Student: How does a binder grip a site where exposed strand backbone and a small hydrophobic patch lie among charged side chains? The target is a Streptomyces protein of peptidase inhibitor family I36, and the design is a 63-residue minibinder.

Target: MTRTRPVKRLTTLLTALAVSLGTALATSTAAEAAPCRSGYFCVWTDANFEGMKIEHGGDDHWWEGDMSNEDSSWANHGISGPNVPDHVKIYDGRELIGDVTLCLAPGQEVGYDGGANDRGSSHTWSVGC

Starting binder: VSDKYKFKVESREGNTISVFMPDSDIGLEYTIPSPRPLSDEEALEEFYKFMEKRPDLAKKFQQ

Predicted starting complex, target first:
């Protein structure tokens, strides 16, 4: 039977300090995945993947009126591959007209973006941004 | 003789219905305002009412 077991508090404290200084990237990836079908682009009317959701396997050059200029969160669950159109470009006009409000990399999820909020009206899949 | 809609109720949690149209690669999740749990048939009927108000969306589910 051993005797002096739990004296590893220094190690725990050092780990905690590293988390507070250099792990901002790690905490940004700890969230649950947005509820979006694999291989699809999803868009919601409310922030944080709430409200009405539309899932797109392909392009949509004419977002319906309840989503056009009402989009507040986005998830690209597109599947990556060599020369695969796996990025999603969202435009503030229908028919891919106007400014690109967001270009989402495969796996990217955006719970809110003040510059893109309520601006999207069409999207296309592309190989890159 | 043709069915204009070929969607399925894919899932339902309470009054949140998910429908999917594989022929058009589109899905929709919508929360039906109701104080009681709906059956699959009732939820589909409410989804039809929702779609009747939204012709741009409805066209995507017709192909």
């Amino acid at each position: 039977m051993t005797r002096t077991r739990p004296v590893k508090r220094l190690t725990t404290l050092l780990t905690a300090l590293a988390v507070s200084l250099g792990t901002a990237l790690a905490t940004s990836t700890a969230a649950e995945a947005a509820p979006c079908r694999s291989g699809y682009f999803c868009v919601w009317t409310d922030a944080n993947f709430e409200g009405m959701k539309i899932e797109h396997g392909g392009d949509d050059h004419w977002w319906e009126g309840d989503m056009s200029n009402e989009d507040s969160s986005w998830a690209n669950h597109g599947i990556s591959g060599p020369n695969v159109p796996d990025h999603v470009k969202i435009y503030d006009g229908r028919e891919l007209i106007g400014d690109v409000t967001l270009c989402l990399a495969p796996g990217q999820e955006v719970g809110y973006d003040g510059g893109a909020n309520d601006r999207g009206s069409s999207h296309t899949w592309s190989v890159g941004c | 003789v043709s069915d204009k809609y070929k969607f399925k109720v894919e899932s339902r949690e309470g009054n949140t219905i998910s429908v999917f149209m594989p022929d058009s690669d589109i899905g929709l999740e919508y929360t039906i305002p109701s104080p009681r749990p709906l059956s699959d048939e009732e939820a589909l009927e409410e989804f039809y009412k929702f779609m009747e108000k939204r012709p741009d969306l409805a066209k995507k589910f017709q192909q």

Tutor: All the structures and binding effects here come from computation, not from experiment. The binder's third strand pairs with the target, its D25, G27 and E29 making backbone hydrogen bonds to target G57, E55 and K53. Binder I26 and L28 rest on target I54 and M52, while the second helix faces an acidic target loop.

Student: What does F20W do in the binder's second strand?

Tutor: It is computed to be strongly unfavorable. The phenylalanine lies against target R37 and Y40, but with tryptophan the binder cannot be placed reliably. The larger ring may not fit there.

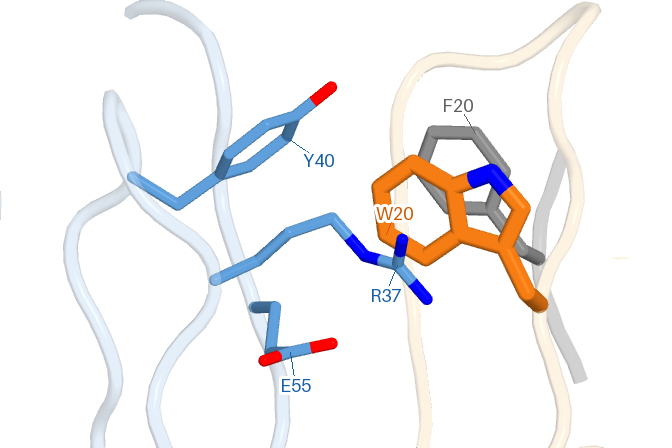
F20W beside target R37, Y40 and E55, with the old side chain gray, the new one orange and target residues blue. Only one of the repeated predictions is pictured each time, with dashes for its possible hydrogen bonds; the text counts only contacts that most of the models share.

Student: And D56G, in the second helix?

Tutor: This is expected to enhance affinity, giving the best design so far. Aspartate sits against target E64, which glycine only grazes. Removing a negative charge beside that glutamate plausibly eases repulsion.

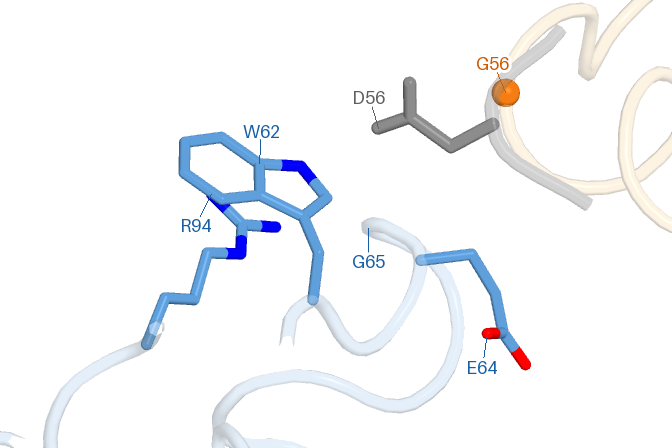
D56G with target W62, E64, G65 and R94.

Student: What about adding F20L/L28Y/F50D?

Tutor: That variant is expected to reduce affinity sharply. Beforehand, binder F20 meets target R37 and Y40, binder L28 meets target M52, and F50 in the binder's first helix skims target M52 and D66. Afterward there is no dependable binding arrangement, so contacts cannot identify the cause.

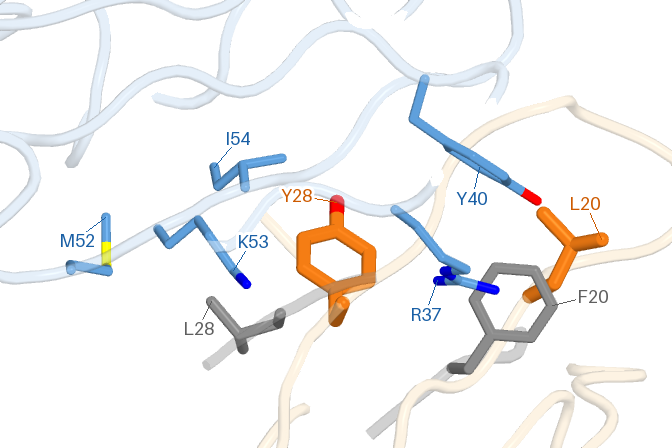
L28Y and F20L near target R37, Y40, M52 and I54.

Student: How does R12I/E29T fare?

Tutor: It is computed to be favorable, and both substitutions are kept. Threonine gives up the salt bridge to target K53 but retains the backbone bond and packing with it. Its branched side chain suits a strand and may steady the pairing. Binder position 12, in the first strand, has no lasting target contact either way, but could still contribute.

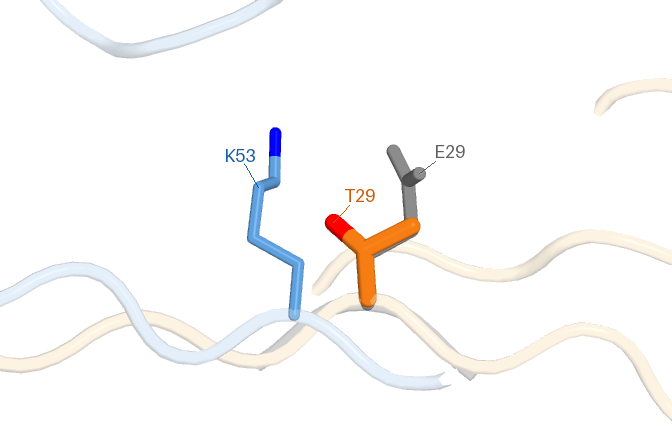
E29T next to target K53.

Student: What happens with I26F/F50Y?

Tutor: The pair is computed to be unfavorable. Binder F26 reaches target H56 as well as I54, and binder Y50 trades packing on target M52 for a hydrogen bond to target D66. Binder L28 gains target I54, but binder K60 loses its bond to the target W62 backbone. The new contacts apparently do not repay the losses.

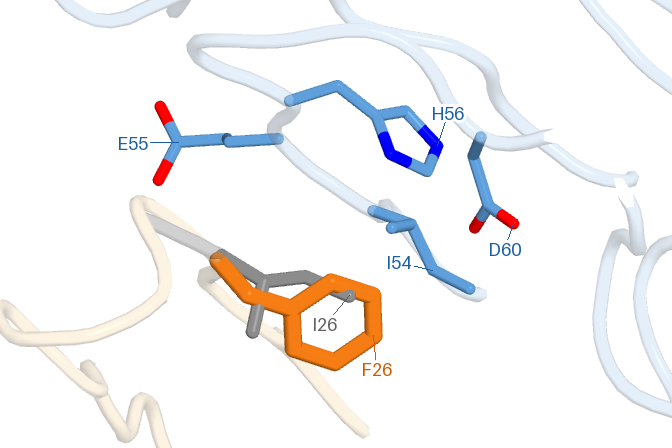
I26F among target I54, E55, H56 and D60.

Student: And tyrosines in both strand and helix, T29Y/K60Y?

Tutor: They are expected to reduce affinity greatly. Binder position 29 keeps its contacts with target K53. Binder Y60 lies against target I54, D60 and E64 and hydrogen-bonds to D60 and the E64 backbone, but lacks lysine's salt bridges to those acids and its bond to target W62. Binder I26 also leaves target I54. Losing the charge is a likely factor, though it is not isolated.

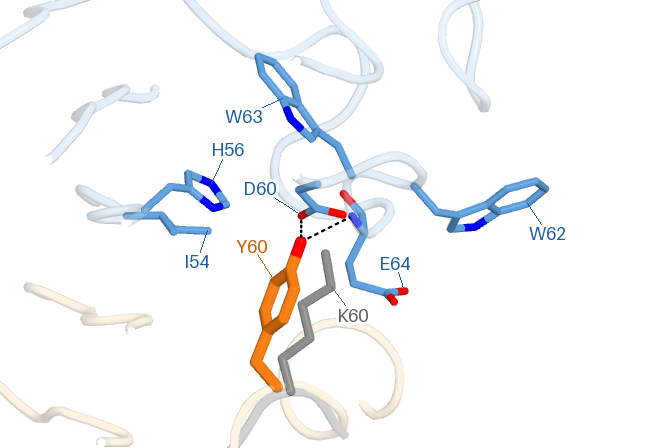
K60Y near target I54, D60, W62 and E64, with the old binder overlaid on the new pose.

Student: What does K60I do alone?

Tutor: It is computed to be unfavorable. Isoleucine still touches target E64 but cannot form the salt bridges or donate a hydrogen bond to the target W62 backbone, and binder I26 again loses target I54. This acidic loop seems to prefer a positive partner.

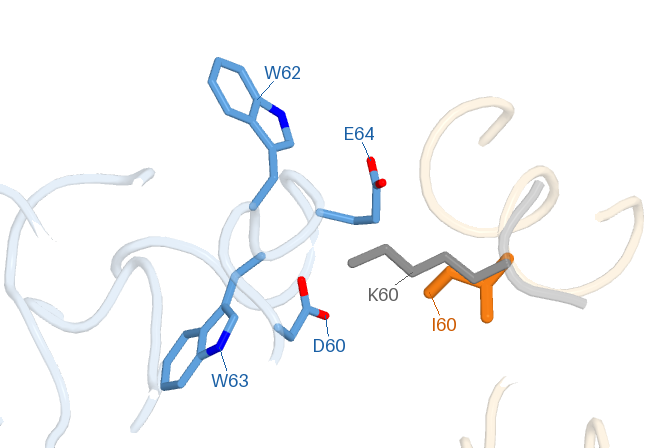
K60I facing target D60, W62, W63 and E64.

Student: How about I26T/T29S/G56D?

Tutor: This variant is expected to reduce affinity. Binder T26 only brushes target I54 and E55, where isoleucine nestles against I54. Binder S29 keeps the contacts with target K53, and binder D56 returns an acid near target E64, though with little contact. Any of these could matter.

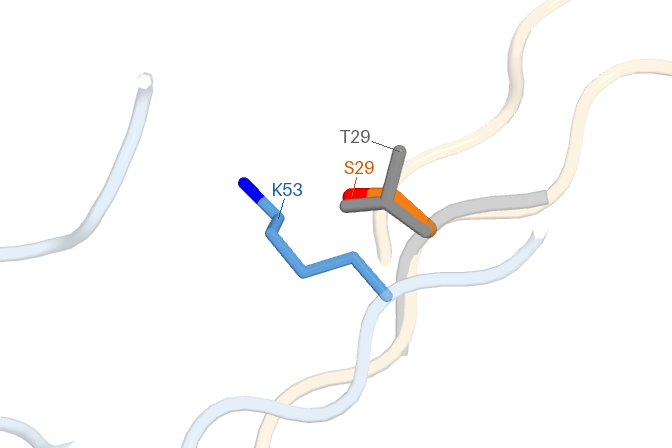
T29S beside target K53, with the old binder superimposed on the new pose.

Student: And just T29S/G56D?

Tutor: That is also computed to be unfavorable, so the setback does not require I26T. Contacts with target K53 persist, and the aspartate now presses against target E64. Charge repulsion and serine's weaker strand preference are both plausible causes.

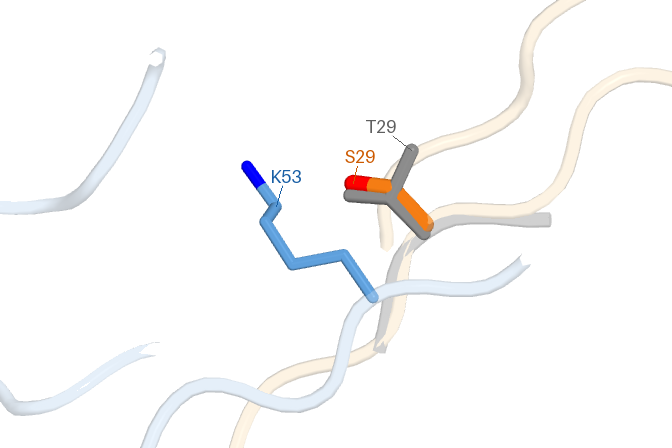
T29S and target K53.

Student: What if the third strand gains a side chain through G27H?

Tutor: That is expected to reduce affinity severely. The backbone bond to target E55 survives, and histidine adds hydrogen bonds and packing with target R37 and Y40. However, binder F20 loses both those partners, and binder I26 loses target I54. Glycine probably leaves room for its neighbors to settle.

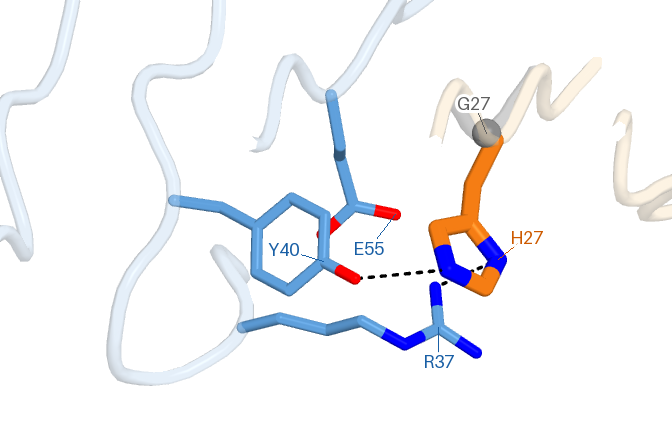
G27H with target R37, Y40 and E55.

Student: What comes of the amides in D25N/I26N/T29Q?

Tutor: Together they are computed to be highly unfavorable. Backbone bonds to target G57 and K53 remain, but binder N25 lacks the hydrogen bond to target Y40. Binder N26 leaves target I54 for faint contact with target E55, H56 and G57. Strand pairing alone appears insufficient.

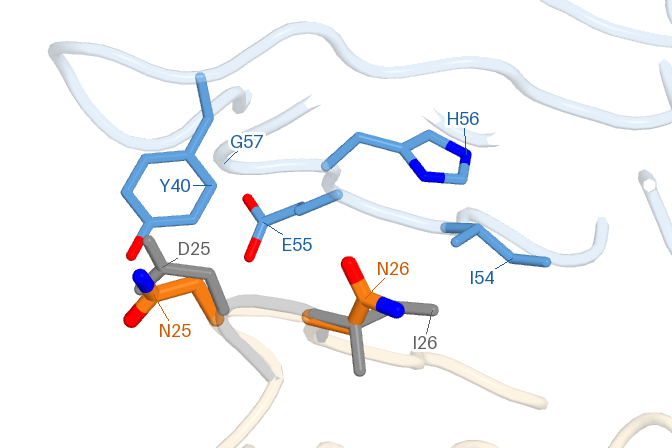
D25N and I26N near target Y40, I54, H56 and G57.

Student: What about F20L by itself?

Tutor: It is computed to be about neutral and is not kept. Leucine holds target R37 while losing target Y40, so the ring seems dispensable. This suggests that the earlier F20L/L28Y/F50D result stems from the other substitutions or their combination, although the background differs.

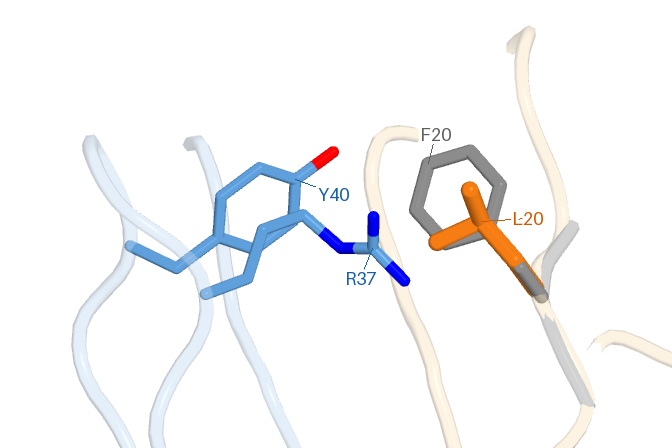
F20L beside target R37 and Y40.

Student: And T29D/L57Y?

Tutor: This variant is expected to reduce affinity markedly. Binder D29 adds a salt bridge to target K53, and binder position 57 spreads from target E64 onto M52, I54 and D66 too. Meanwhile, target I54 gains binder L28 but loses binder I26. Aspartate's poor fit to strands, or crowding by tyrosine, may outweigh the gains.

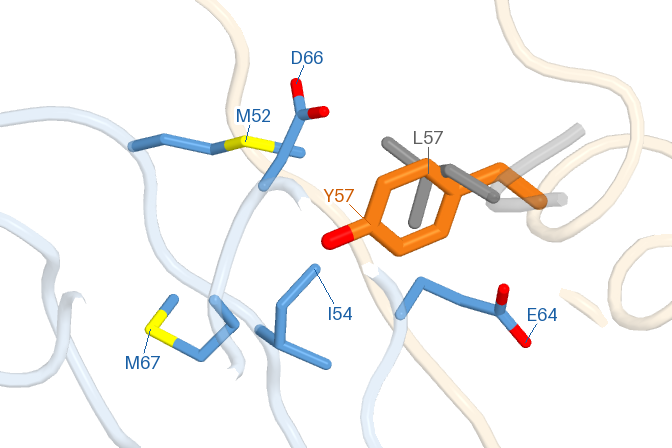
L57Y among target M52, I54, E64 and D66.

Student: What does S2P/M21N/Q62M do?

Tutor: It is expected to enhance affinity and becomes the best design so far. Binder positions 2 and 62 lie in loops and 21 in the second strand, and none touches the target consistently, before or after. Elsewhere, binder F61 settles onto target I54, while binder K60 loses its salt bridge to target E64. The effect may be indirect, and the contacts do not reveal which substitution matters.

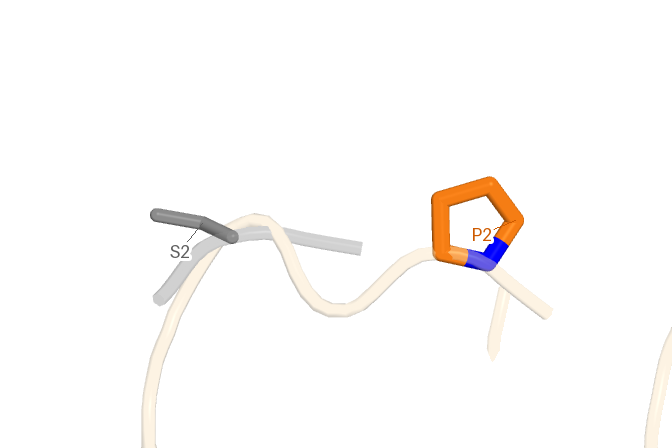
S2P, with the old binder overlaid on the new pose and no target residue near enough to draw.

Student: How does D25A/G56S/L57F compare with that?

Tutor: It is expected to leave affinity about unchanged and is not carried forward. Binder A25 loses the hydrogen bond to target Y40 but still lies against it and pairs with the target G57 backbone. Binder S56, like glycine, hardly meets target E64. Binder F57 keeps that glutamate and exchanges target D66 for I54. Each change may be mild, or their effects may cancel.

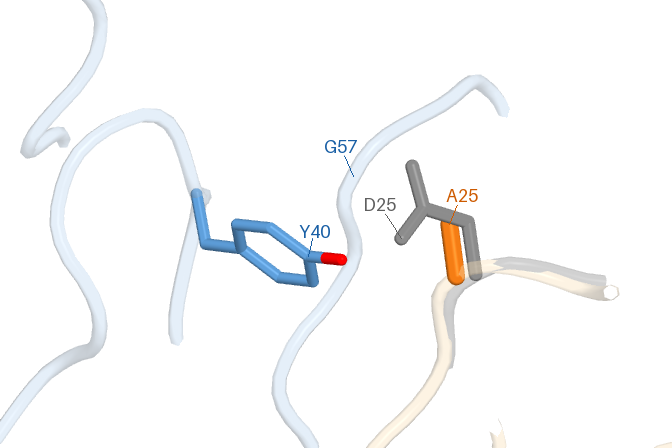
D25A with target Y40 and G57.

Student: And E10Y/D25Y/K60F?

Tutor: These substitutions are computed to be very unfavorable. Binder Y10, in the first strand, forfeits the salt bridge to target R37, and binder Y25 loses the hydrogen bond to target Y40. Binder F60 merely grazes target D60, without lysine's polar bonds, and binder F61 leaves target I54. Stripping charge pairs from both flanks probably contributes.

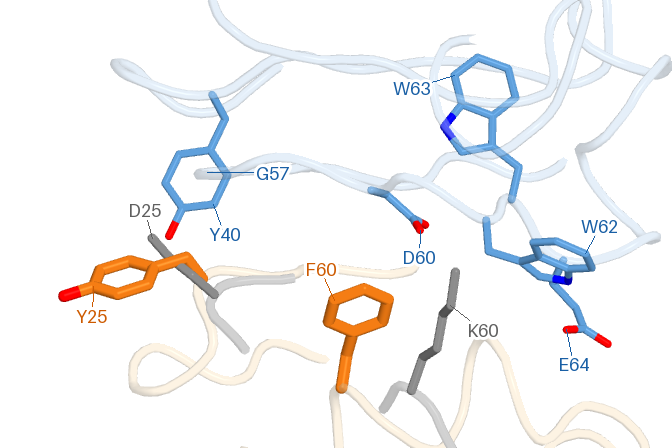
D25Y and K60F near target Y40, G57, D60, W62 and E64.

Student: Which design is best overall?

Tutor: The one carrying S2P/R12I/M21N/E29T/D56G/Q62M is computed to be far more favorable than the start, with a confidently predicted interface.

Final binder: VPDKYKFKVESIEGNTISVFNPDSDIGLTYTIPSPRPLSDEEALEEFYKFMEKRPGLAKKFMQ

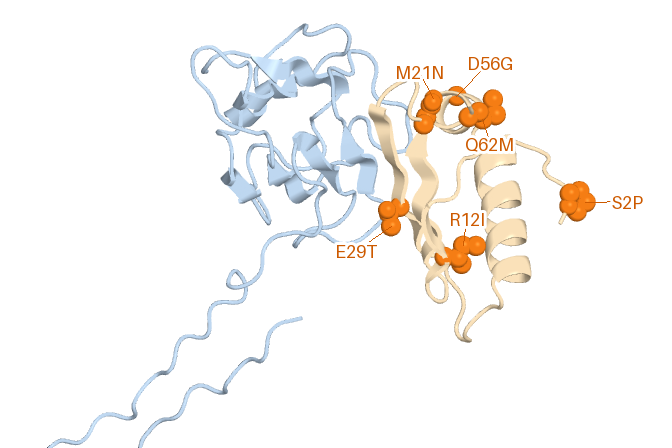
The final complex, with the target pale blue, the binder pale orange and side chains that differ from the start as orange spheres.

Student: So what does this target want from a binder?

Tutor: The predictions favor a strand whose positions 25, 27 and 29 pair with the backbone of target G57, E55 and K53, with glycine at 27 and probably threonine at 29. They favor hydrophobic cover for target M52 and I54, supplied by binder I26, L28, Y30, F50 and F61, and phenylalanine or leucine at binder position 20 against target R37.

Around that core, they favor complementary charge, most clearly binder K60 against target D60 and the W62 backbone. The best design also pairs binder E10 with target R37 and binder R54 with target D66, though neither is tested alone.

They argue against tryptophan at binder position 20, histidine at 27 and an acid at 56, and less directly against polar residues at 26. Extra contacts are not predicted to pay when they displace existing packing.